The surface this antibody Fv covered on its target, a PEGA domain-containing protein from Rhodocyclales, took in an acidic loop, a neighboring turn and parts of the adjoining strands. Every structure and binding effect described here was computed, and none was measured.

Target: MLSLAGAPGSAAHAAPSRAFPEDARKTTMTFASAGTVLVDDEPASLSPGAQIRNTYNRIVLPSHIRGEYKVRVKFDKHGQIHRVWILTPEEAAIPDPKR

Starting Fv: VH: QVQLVQSGAEVKKPGASVKVSCKASGYDITVLAIHWVRQAPGQGLEWMGYIFPLLSPTKYNEKFKGKATMTSDTSASTAYMELSSLRSDDTAVYYCARRDLREYNGLAYWGQGTTVTVSS VL: DIVMTQSPSTLSASVGDRVTITCKASQSVKNLVAWYQQKPGKAPKLLISDASRLASGVPSRFSGSGSGTEFTLTISSLQPDDFATYFCQQNDGGTYTFGQGTKLEIK

Folding the sequences together gives this model.
């Protein structure tokens, strides 16, 4: 009788592959339109040099992202969004480090 | 150093309007929303809404739609909240406030408050 | 609208006591709850964000817990400076609702 192959989706995210800066805080972001983002459903600004990394740790353009995501985020000294990491479900389950 | 400094106390008669200012310093007013919160004498805090000056969207508590108008002058680093058709139950302290997104969901910075008194 | 109900409305306590103030949301607000302290004639001061995160400069005797619909603020050993009014606040969905407040008085 034929053997059954395991589900490939489980293996795709079995091991975390990246560490986050200690000051990268977990929150929810929504990307609604070019240059407009929400943090906990409230408008916020991207810094001029903001970088957004997807679950594969690749940089993506803000204009290419739509929807609501769990993220880790760093803000600049002006309160603008400076670094964003879109989280996998496993990464999203990890609590923020102590302050 | 972020600071929010509000205009002084106002005494108004019923039917008048009042415009409260909130001058921001220590940051670019366009990068975060400015919230307005009121507190009637001896009462709790009541969120009125916010303005995000960069794109000029506002979000109002439904209770204050048509009563409050929130605007900003980014060149003066100032947010405004205007109340129209004042009644005695509009007597309150009015605060402006802002999140520090590094403090998660909390309103970390508050103005000193502006007392508006409506009496005949 | 999401209603935040605080209890008790007034709490009498002595210096050194452990006090707990609760806040119940009319629907799940996830962990999007903040706590504030307010003294007469002063603006509110942020104590706790995201249900349990201590705000910068706030003494460690303050702590918060909860998620979903029930949240608590605890002061582990009450100090004279802690007699004030306390408010919870939710902001799920981008709108803000405060609890009605809890006045903490000296016994």

Numbering is sequential along each chain and follows no antibody scheme. Binder residues are marked VH or VL, and all others belong to the target. Each mutant was made from, and compared with, the baseline, meaning the best design up to that point.

## Mutant 1: VH V31I+N105K

VH Val31 in CDR-H1 lay against target Gln80, its backbone hydrogen-bonded to Ser45, while VH Asn105 in CDR-H3 grazed Asp40. The two substitutions were predicted to be tolerated, and the baseline stayed. The isoleucine added packing against Ser45 and the lysine formed a salt bridge with Glu42, but VH His35 lost its hydrogen bond to that glutamate, so gains and losses may have cancelled.

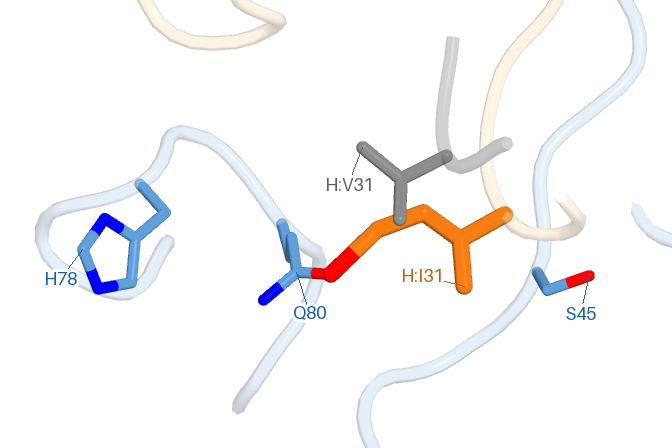
VH V31I, with the old side chain gray, the new one orange, and target Ser45, His78 and Gln80 blue. Dashes in these pictures mark polar contacts in a single prediction; the description keeps to bonds found in a majority of the models.

## Mutant 2: VH R99W

VH Arg99 in CDR-H3 made salt bridges with target Asp40 and Glu42 and a hydrogen bond to the Val39 backbone. Tryptophan was predicted to improve binding, and this mutant became the baseline. The ring rested against both acids, while new hydrogen bonds joined the VH Glu103 backbone to Arg25 and VL Asn91 to the Asp40 backbone. In this setting, those contacts apparently made up for the lost charge pairing.

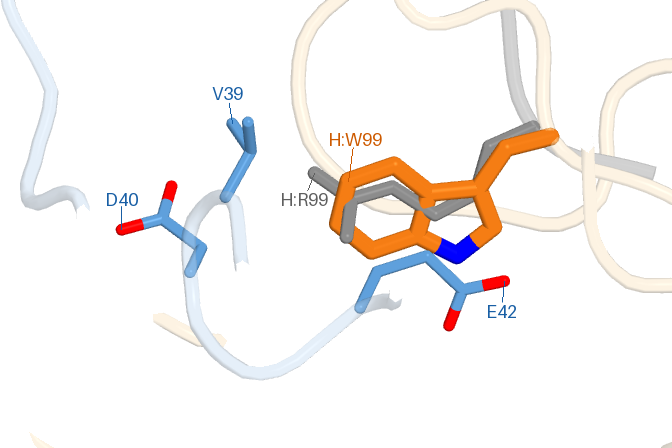
VH R99W beside target Val39, Asp40 and Glu42.

## Mutant 3: VH V31I+R102Q

VH Val31 touched target Gln80, and VH Arg102 in CDR-H3 lay against Phe75. The predicted effect of replacing both was negative. Isoleucine reached His78 as well as Gln80, but glutamine only skimmed Phe75, Asp76 and Lys77. Since V31I had been tolerated in mutant 1, the lost arginine packing was the likelier cause, though it was not isolated.

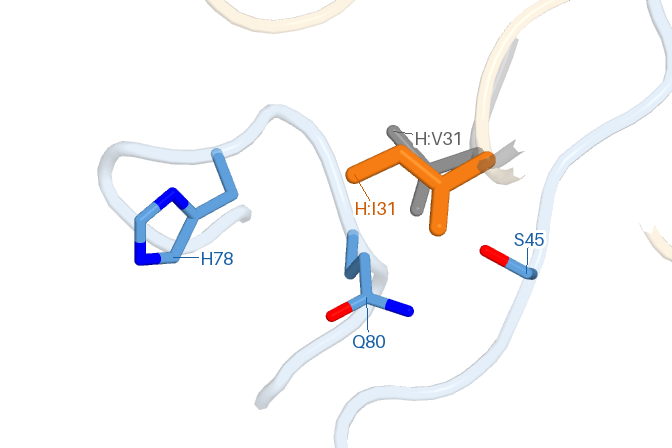
VH V31I near target Ser45, His78 and Gln80.

## Mutant 4: VH L32N+Y104G

VH Leu32 in CDR-H1 hardly reached target Gly79, whereas VH Tyr104 in CDR-H3 leaned on Arg25 and hydrogen-bonded to Asp96. The calculation favored the pair, and both substitutions were carried forward.

Asparagine formed a hydrogen bond to Glu42, and the CDR-H1 backbone gained others to Ser45 and Glu42. Glycine gave up nearly all the tyrosine's contacts. A polar side chain may have suited the acidic loop, or removing bulk may have let the binder settle closer; the two contributions could not be separated.

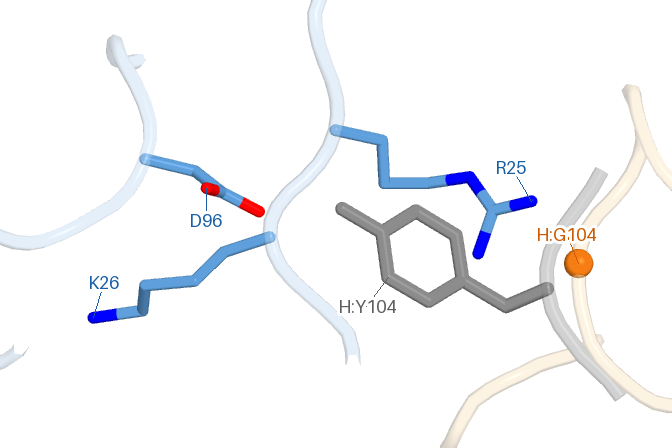
VH Y104G with target Arg25, Lys26 and Asp96.

## Mutant 5: VH V31I+L55D+S56G+P57L

VH Val31 now held target Ser45 through its backbone and touched Gly79 and Gln80. In CDR-H2, VH Leu55 brushed Ala34 and Thr36, while VH Ser56 and VH Pro57 had no consistent partner. The predicted effect was neutral, so the set was not kept. Isoleucine contacted His78 and Gln80, and the new CDR-H2 residues made marginal contact at most. Three recently gained CDR-H1 hydrogen bonds disappeared, suggesting that they were dispensable or compensated.

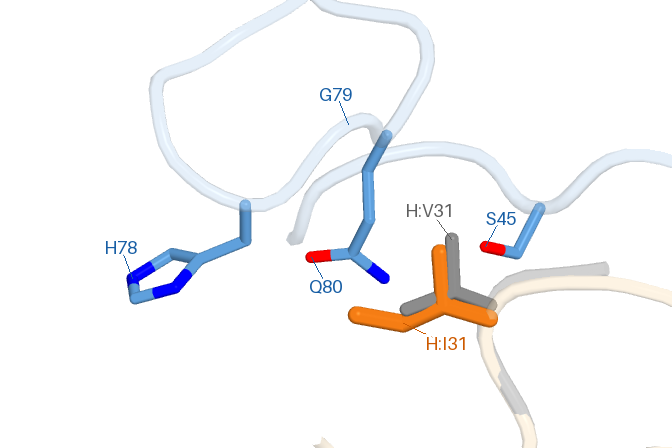
VH V31I among target Ser45, His78, Gly79 and Gln80.

## Mutant 6: VH V31K + VL G93R

VH Val31 sat between target Ser45 and Gln80, and the backbone of VL Gly93 in CDR-L3 hydrogen-bonded to Asp41. These substitutions were expected to hurt binding. Lysine kept the Gln80 contact but lost the backbone-to-backbone bond with Ser45, and arginine scarcely met Asp41. Neither formed a salt bridge, so the added charges seem to have offered nothing in return for the lost hydrogen bonds.

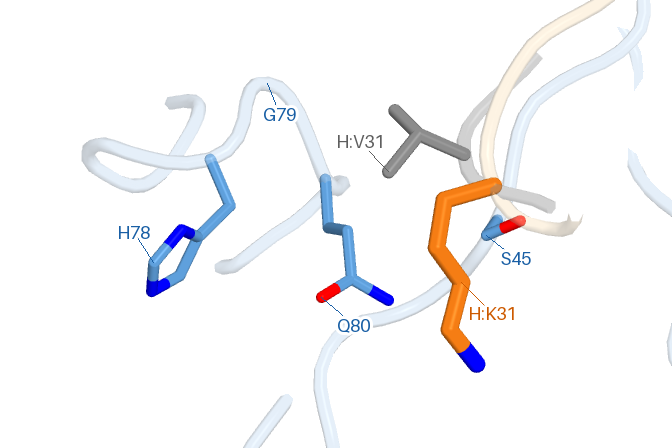
VH V31K with target Ser45, His78, Gly79 and Gln80.

## Mutant 7: VH F52Y+R102T + VL L32I+D92E

VH Phe52 in CDR-H2 covered target Pro43, Ala44 and Ser45, and VH Arg102 engaged Phe75 and the Lys77 backbone. VL Leu32 touched Asp40, and VL Asp92 sat near Asp41. The combination was predicted to be severely damaging.

Tyrosine found hydrogen bonds to Ala44 and Ser45, but threonine lost the one to Lys77. The VL contacts changed little, with glutamate still placing a negative charge beside Asp41. That pointed tentatively to the VH substitutions.

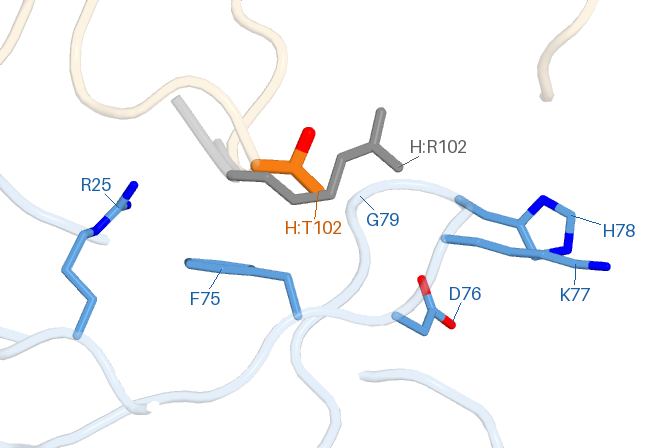
VH R102T facing target Arg25, Phe75, Lys77 and Gly79.

## Mutant 8: VH V31L

Here the only residue replaced was VH Val31, which contacted target Ser45, Gly79 and Gln80. Leucine was disfavored by the calculation. It retained Gln80 but lost Gly79 and both backbone hydrogen bonds to Ser45. Leucine branches farther from the backbone than valine or isoleucine, and that shape may have kept the two main chains apart.

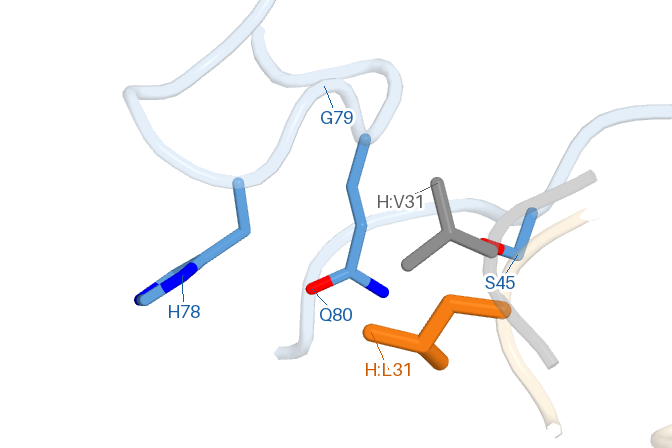
VH V31L next to target Ser45, Gly79 and Gln80.

## Mutant 9: VH Y50L+S56I

In CDR-H2, VH Tyr50 rested on target Pro43, and VH Ser56 made no lasting contact. The predicted effect was strongly negative. Both new side chains touched Pro43 and isoleucine also reached Thr36, while CDR-H1 lost hydrogen bonds to Ser45 and Glu42. Aromatic rings stack well on proline, so leucine may have been a poor substitute, but the contacts did not explain so large a drop.

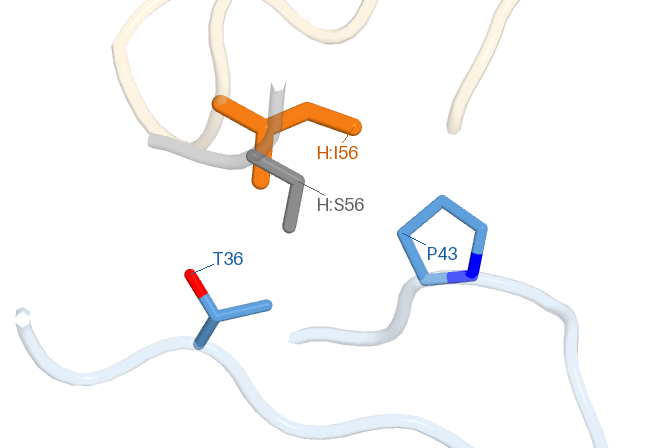
VH S56I with target Thr36 and Pro43.

## Mutant 10: VH V31S+W99K

VH Val31 lay by target Ser45, Gly79 and Gln80, and VH Trp99 pressed against Glu42. Predicted binding was essentially unchanged, and the baseline was retained. Serine preserved the backbone pairing with Ser45 and hydrogen-bonded to Gln80 and the His78 backbone, while lysine made a salt bridge with Glu42. Polar contacts appeared able to stand in for nonpolar packing here.

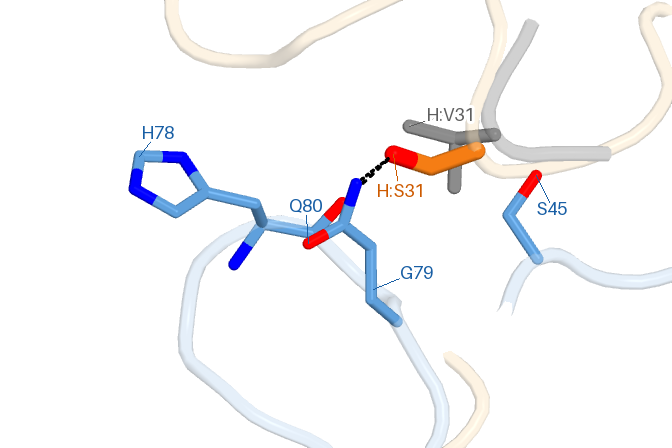
VH V31S alongside target Ser45, His78 and Gln80.

## Mutant 11: VH Y50F+L101H

VH Tyr50 contacted target Pro43. VH Leu101 in CDR-H3 nestled among Val39, Glu42 and Phe75, with its backbone bonded to Arg25. The pair was predicted to impair binding greatly. Phenylalanine still met Pro43, but histidine lay against Phe75 and Gly79, losing Val39, Glu42 and Arg25. A polar ring probably fitted this largely hydrophobic spot badly, although the missing tyrosine hydroxyl could also have mattered.

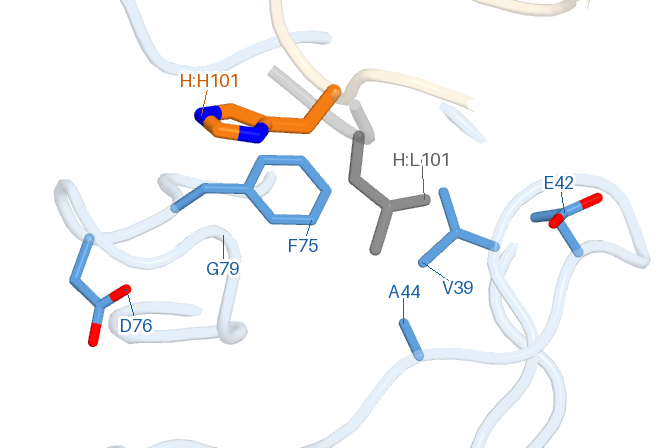
VH L101H amid target Val39, Glu42, Phe75 and Gly79.

## Mutant 12: VH L101W

VH Leu101, which spanned target Val39, Glu42 and Phe75, was next replaced on its own. Tryptophan was expected to hurt. It kept the backbone bond to Arg25 but traded Val39 and Glu42 for Gly79, and CDR-H1 lost hydrogen bonds to Ser45. The site seemed to need leucine's shape as well as its hydrophobicity.

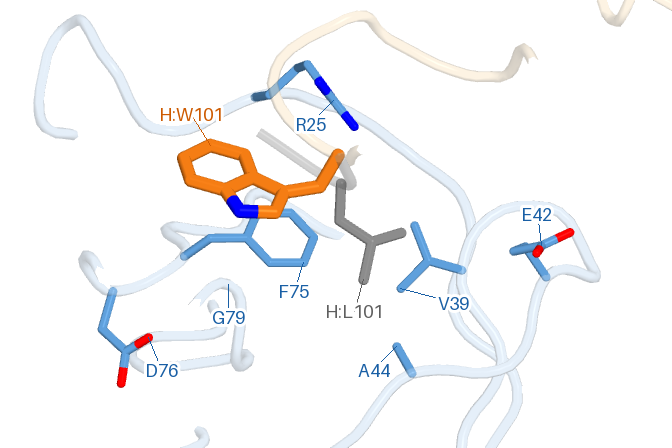
VH L101W with target Arg25, Val39, Phe75 and Gly79.

## Mutant 13: VL R53L

VL Arg53 in CDR-L2 sat close to another positive residue, target Arg25. Changing it to leucine was predicted to be damaging. The leucine packed against target Arg99, VL Asp50 no longer crowded Asp40, and VH Asn105 gained a hydrogen bond to Asp40. All of that looked helpful, so the contacts left this result unexplained.

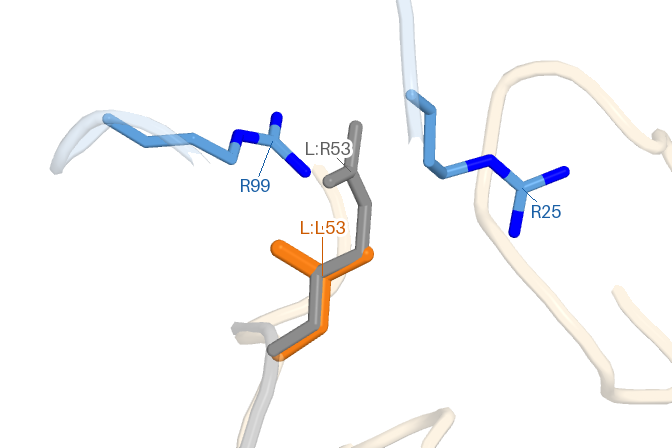
VL R53L near target Arg25 and Arg99.

## Mutant 14: VH A33L+L54I+W99Y + VL R53K

VH Ala33 touched target Pro43 and bonded to Glu42 through its backbone. VH Leu54 met Ser45, VH Trp99 met Glu42, and VL Arg53 lay near Arg25. The calculation strongly disfavored this set. It produced no reliable binding geometry, so new contacts could not be assigned. Crowding where the small alanine had faced the acidic loop was one possibility.

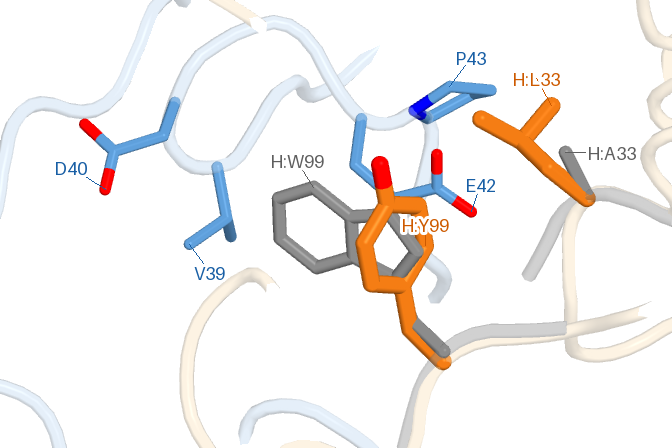
VH A33L+W99Y laid onto the baseline pose, with target Val39, Asp40, Glu42 and Pro43.

## Mutant 15: VH Y50W+F52L+S56M + VL S52V

VH Tyr50 and VH Phe52 shared target Pro43, the latter extending over Ala44 and Ser45. Neither serine had a regular partner. The substitutions were expected to hurt badly. Tryptophan and leucine both contacted Pro43, and methionine reached Thr36, Leu38 and Pro43, but leucine no longer covered Ala44 or Ser45. Reshaping the aromatic pair may have cost more than the peripheral packing could repay.

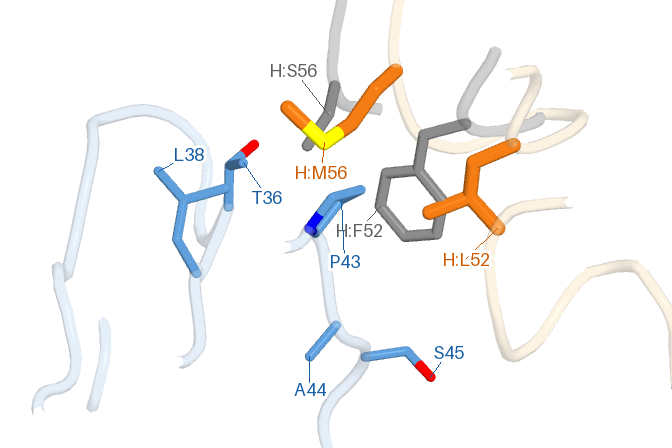
VH F52L+S56M with target Thr36, Leu38, Pro43, Ala44 and Ser45.

## Mutant 16: VH L101P + VL G93A

VH Leu101 filled the space by target Val39, Glu42 and Phe75, and VL Gly93 made its backbone bond to Asp41. The predicted effect was negative. Like histidine and tryptophan, proline touched Phe75 and Gly79 but missed Val39 and Glu42, while alanine lost the Asp41 bond. Either loss could have been responsible.

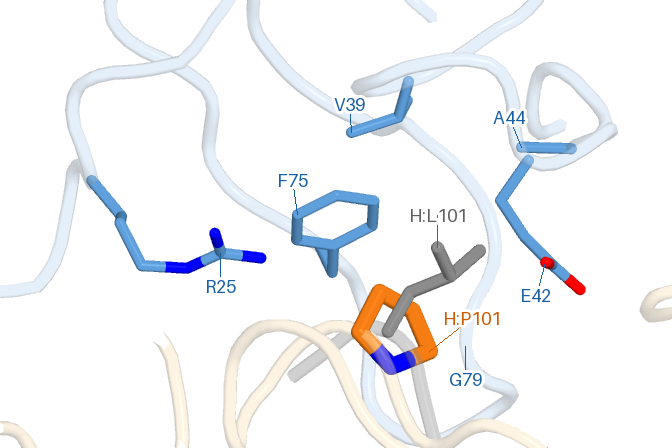
VH L101P beside target Arg25, Val39, Phe75 and Gly79.

## Mutant 17: VH L101R+R102K + VL L54F+Y96N

VH Leu101 and VH Arg102 both lay on target Phe75. VL Leu54 grazed target Arg99, and VL Tyr96 in CDR-L3 hydrogen-bonded to Glu42. This mutant was predicted to impair binding severely. The complex was too uncertain to interpret, though putting a charge in the leucine's hydrophobic site and shortening a Glu42 partner were both plausible liabilities.

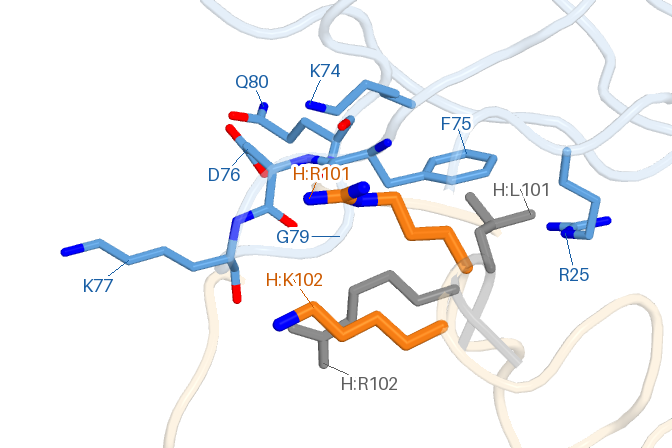
VH L101R+R102K superimposed on the baseline pose, with target Arg25, Phe75, Asp76 and Lys77.

## Mutant 18: VH V31I+L55N+P57L+W99R

VH Val31 contacted target Ser45, Gly79 and Gln80, and VH Trp99 lay on Glu42. VH Leu55 skimmed Ala34 and Thr36, while VH Pro57 had no stable contact. The combination was predicted to be advantageous and became the baseline.

The restored arginine formed a salt bridge with Glu42 and hydrogen bonds to the Val39 and Glu42 backbones. VH Leu57 packed against Pro43, isoleucine kept both Ser45 bonds, and asparagine stayed at the fringe near Thr36. Neutral mutant 5 had shared V31I+P57L, so arginine may have contributed in this altered background, but differences at VH 55 and 56 prevented a firm assignment.

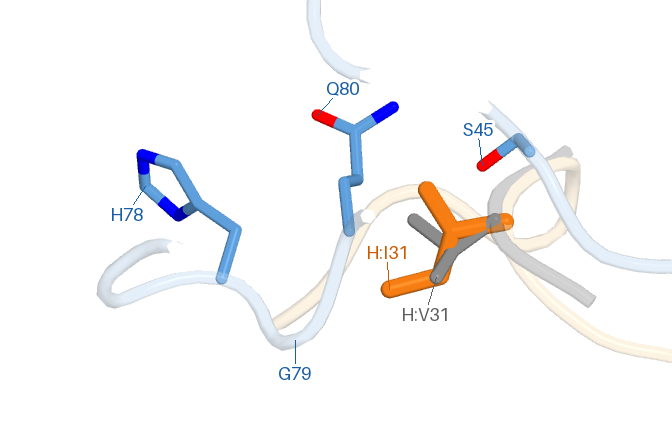
VH V31I with target Ser45, His78, Gly79 and Gln80.

## What the target wanted from a binder

Mutant 18 was the best design overall, with predicted binding far better than at the start. It carried VH V31I+L32N+L55N+P57L+Y104G, with VH 99 back to arginine and VL unchanged.

Final Fv: VH: QVQLVQSGAEVKKPGASVKVSCKASGYDITINAIHWVRQAPGQGLEWMGYIFPLNSLTKYNEKFKGKATMTSDTSASTAYMELSSLRSDDTAVYYCARRDLREGNGLAYWGQGTTVTVSS VL: DIVMTQSPSTLSASVGDRVTITCKASQSVKNLVAWYQQKPGKAPKLLISDASRLASGVPSRFSGSGSGTEFTLTISSLQPDDFATYFCQQNDGGTYTFGQGTKLEIK

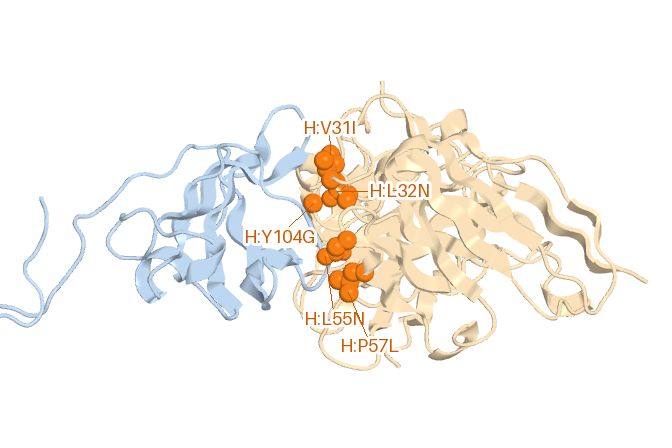
The final complex, with the target pale blue, the binder pale orange and side chains that differ from the start as orange spheres.

The predictions favored surrounding target Glu42 with hydrogen-bond donors, supplied in the end by VH His35, VH Arg99 and VL Tyr96. VH 99 also accommodated tryptophan or lysine, and its preference appeared to depend on the other substitutions present. Next to this site, target Pro43 was best covered by the aromatic VH Tyr50 and VH Phe52, joined by VH Leu57.

Around target Val39 and Phe75, the calculations preferred leucine at VH 101 and the long arginine at VH 102. At VH 31, valine, isoleucine and serine could each preserve backbone pairing with Ser45. Asparagine at VH 32 and glycine at VH 104 were favored as a pair.

The clearest things to avoid, each disfavored on its own, were VH V31L, VH L101W and VL R53L. Every mutant that altered VH Tyr50, VH Phe52, VH Arg102 or VL Gly93 also fared worse, though always with other substitutions present. Overall, the predictions favored keeping this closely fitted core over trading it for extra charge or packing at the edge.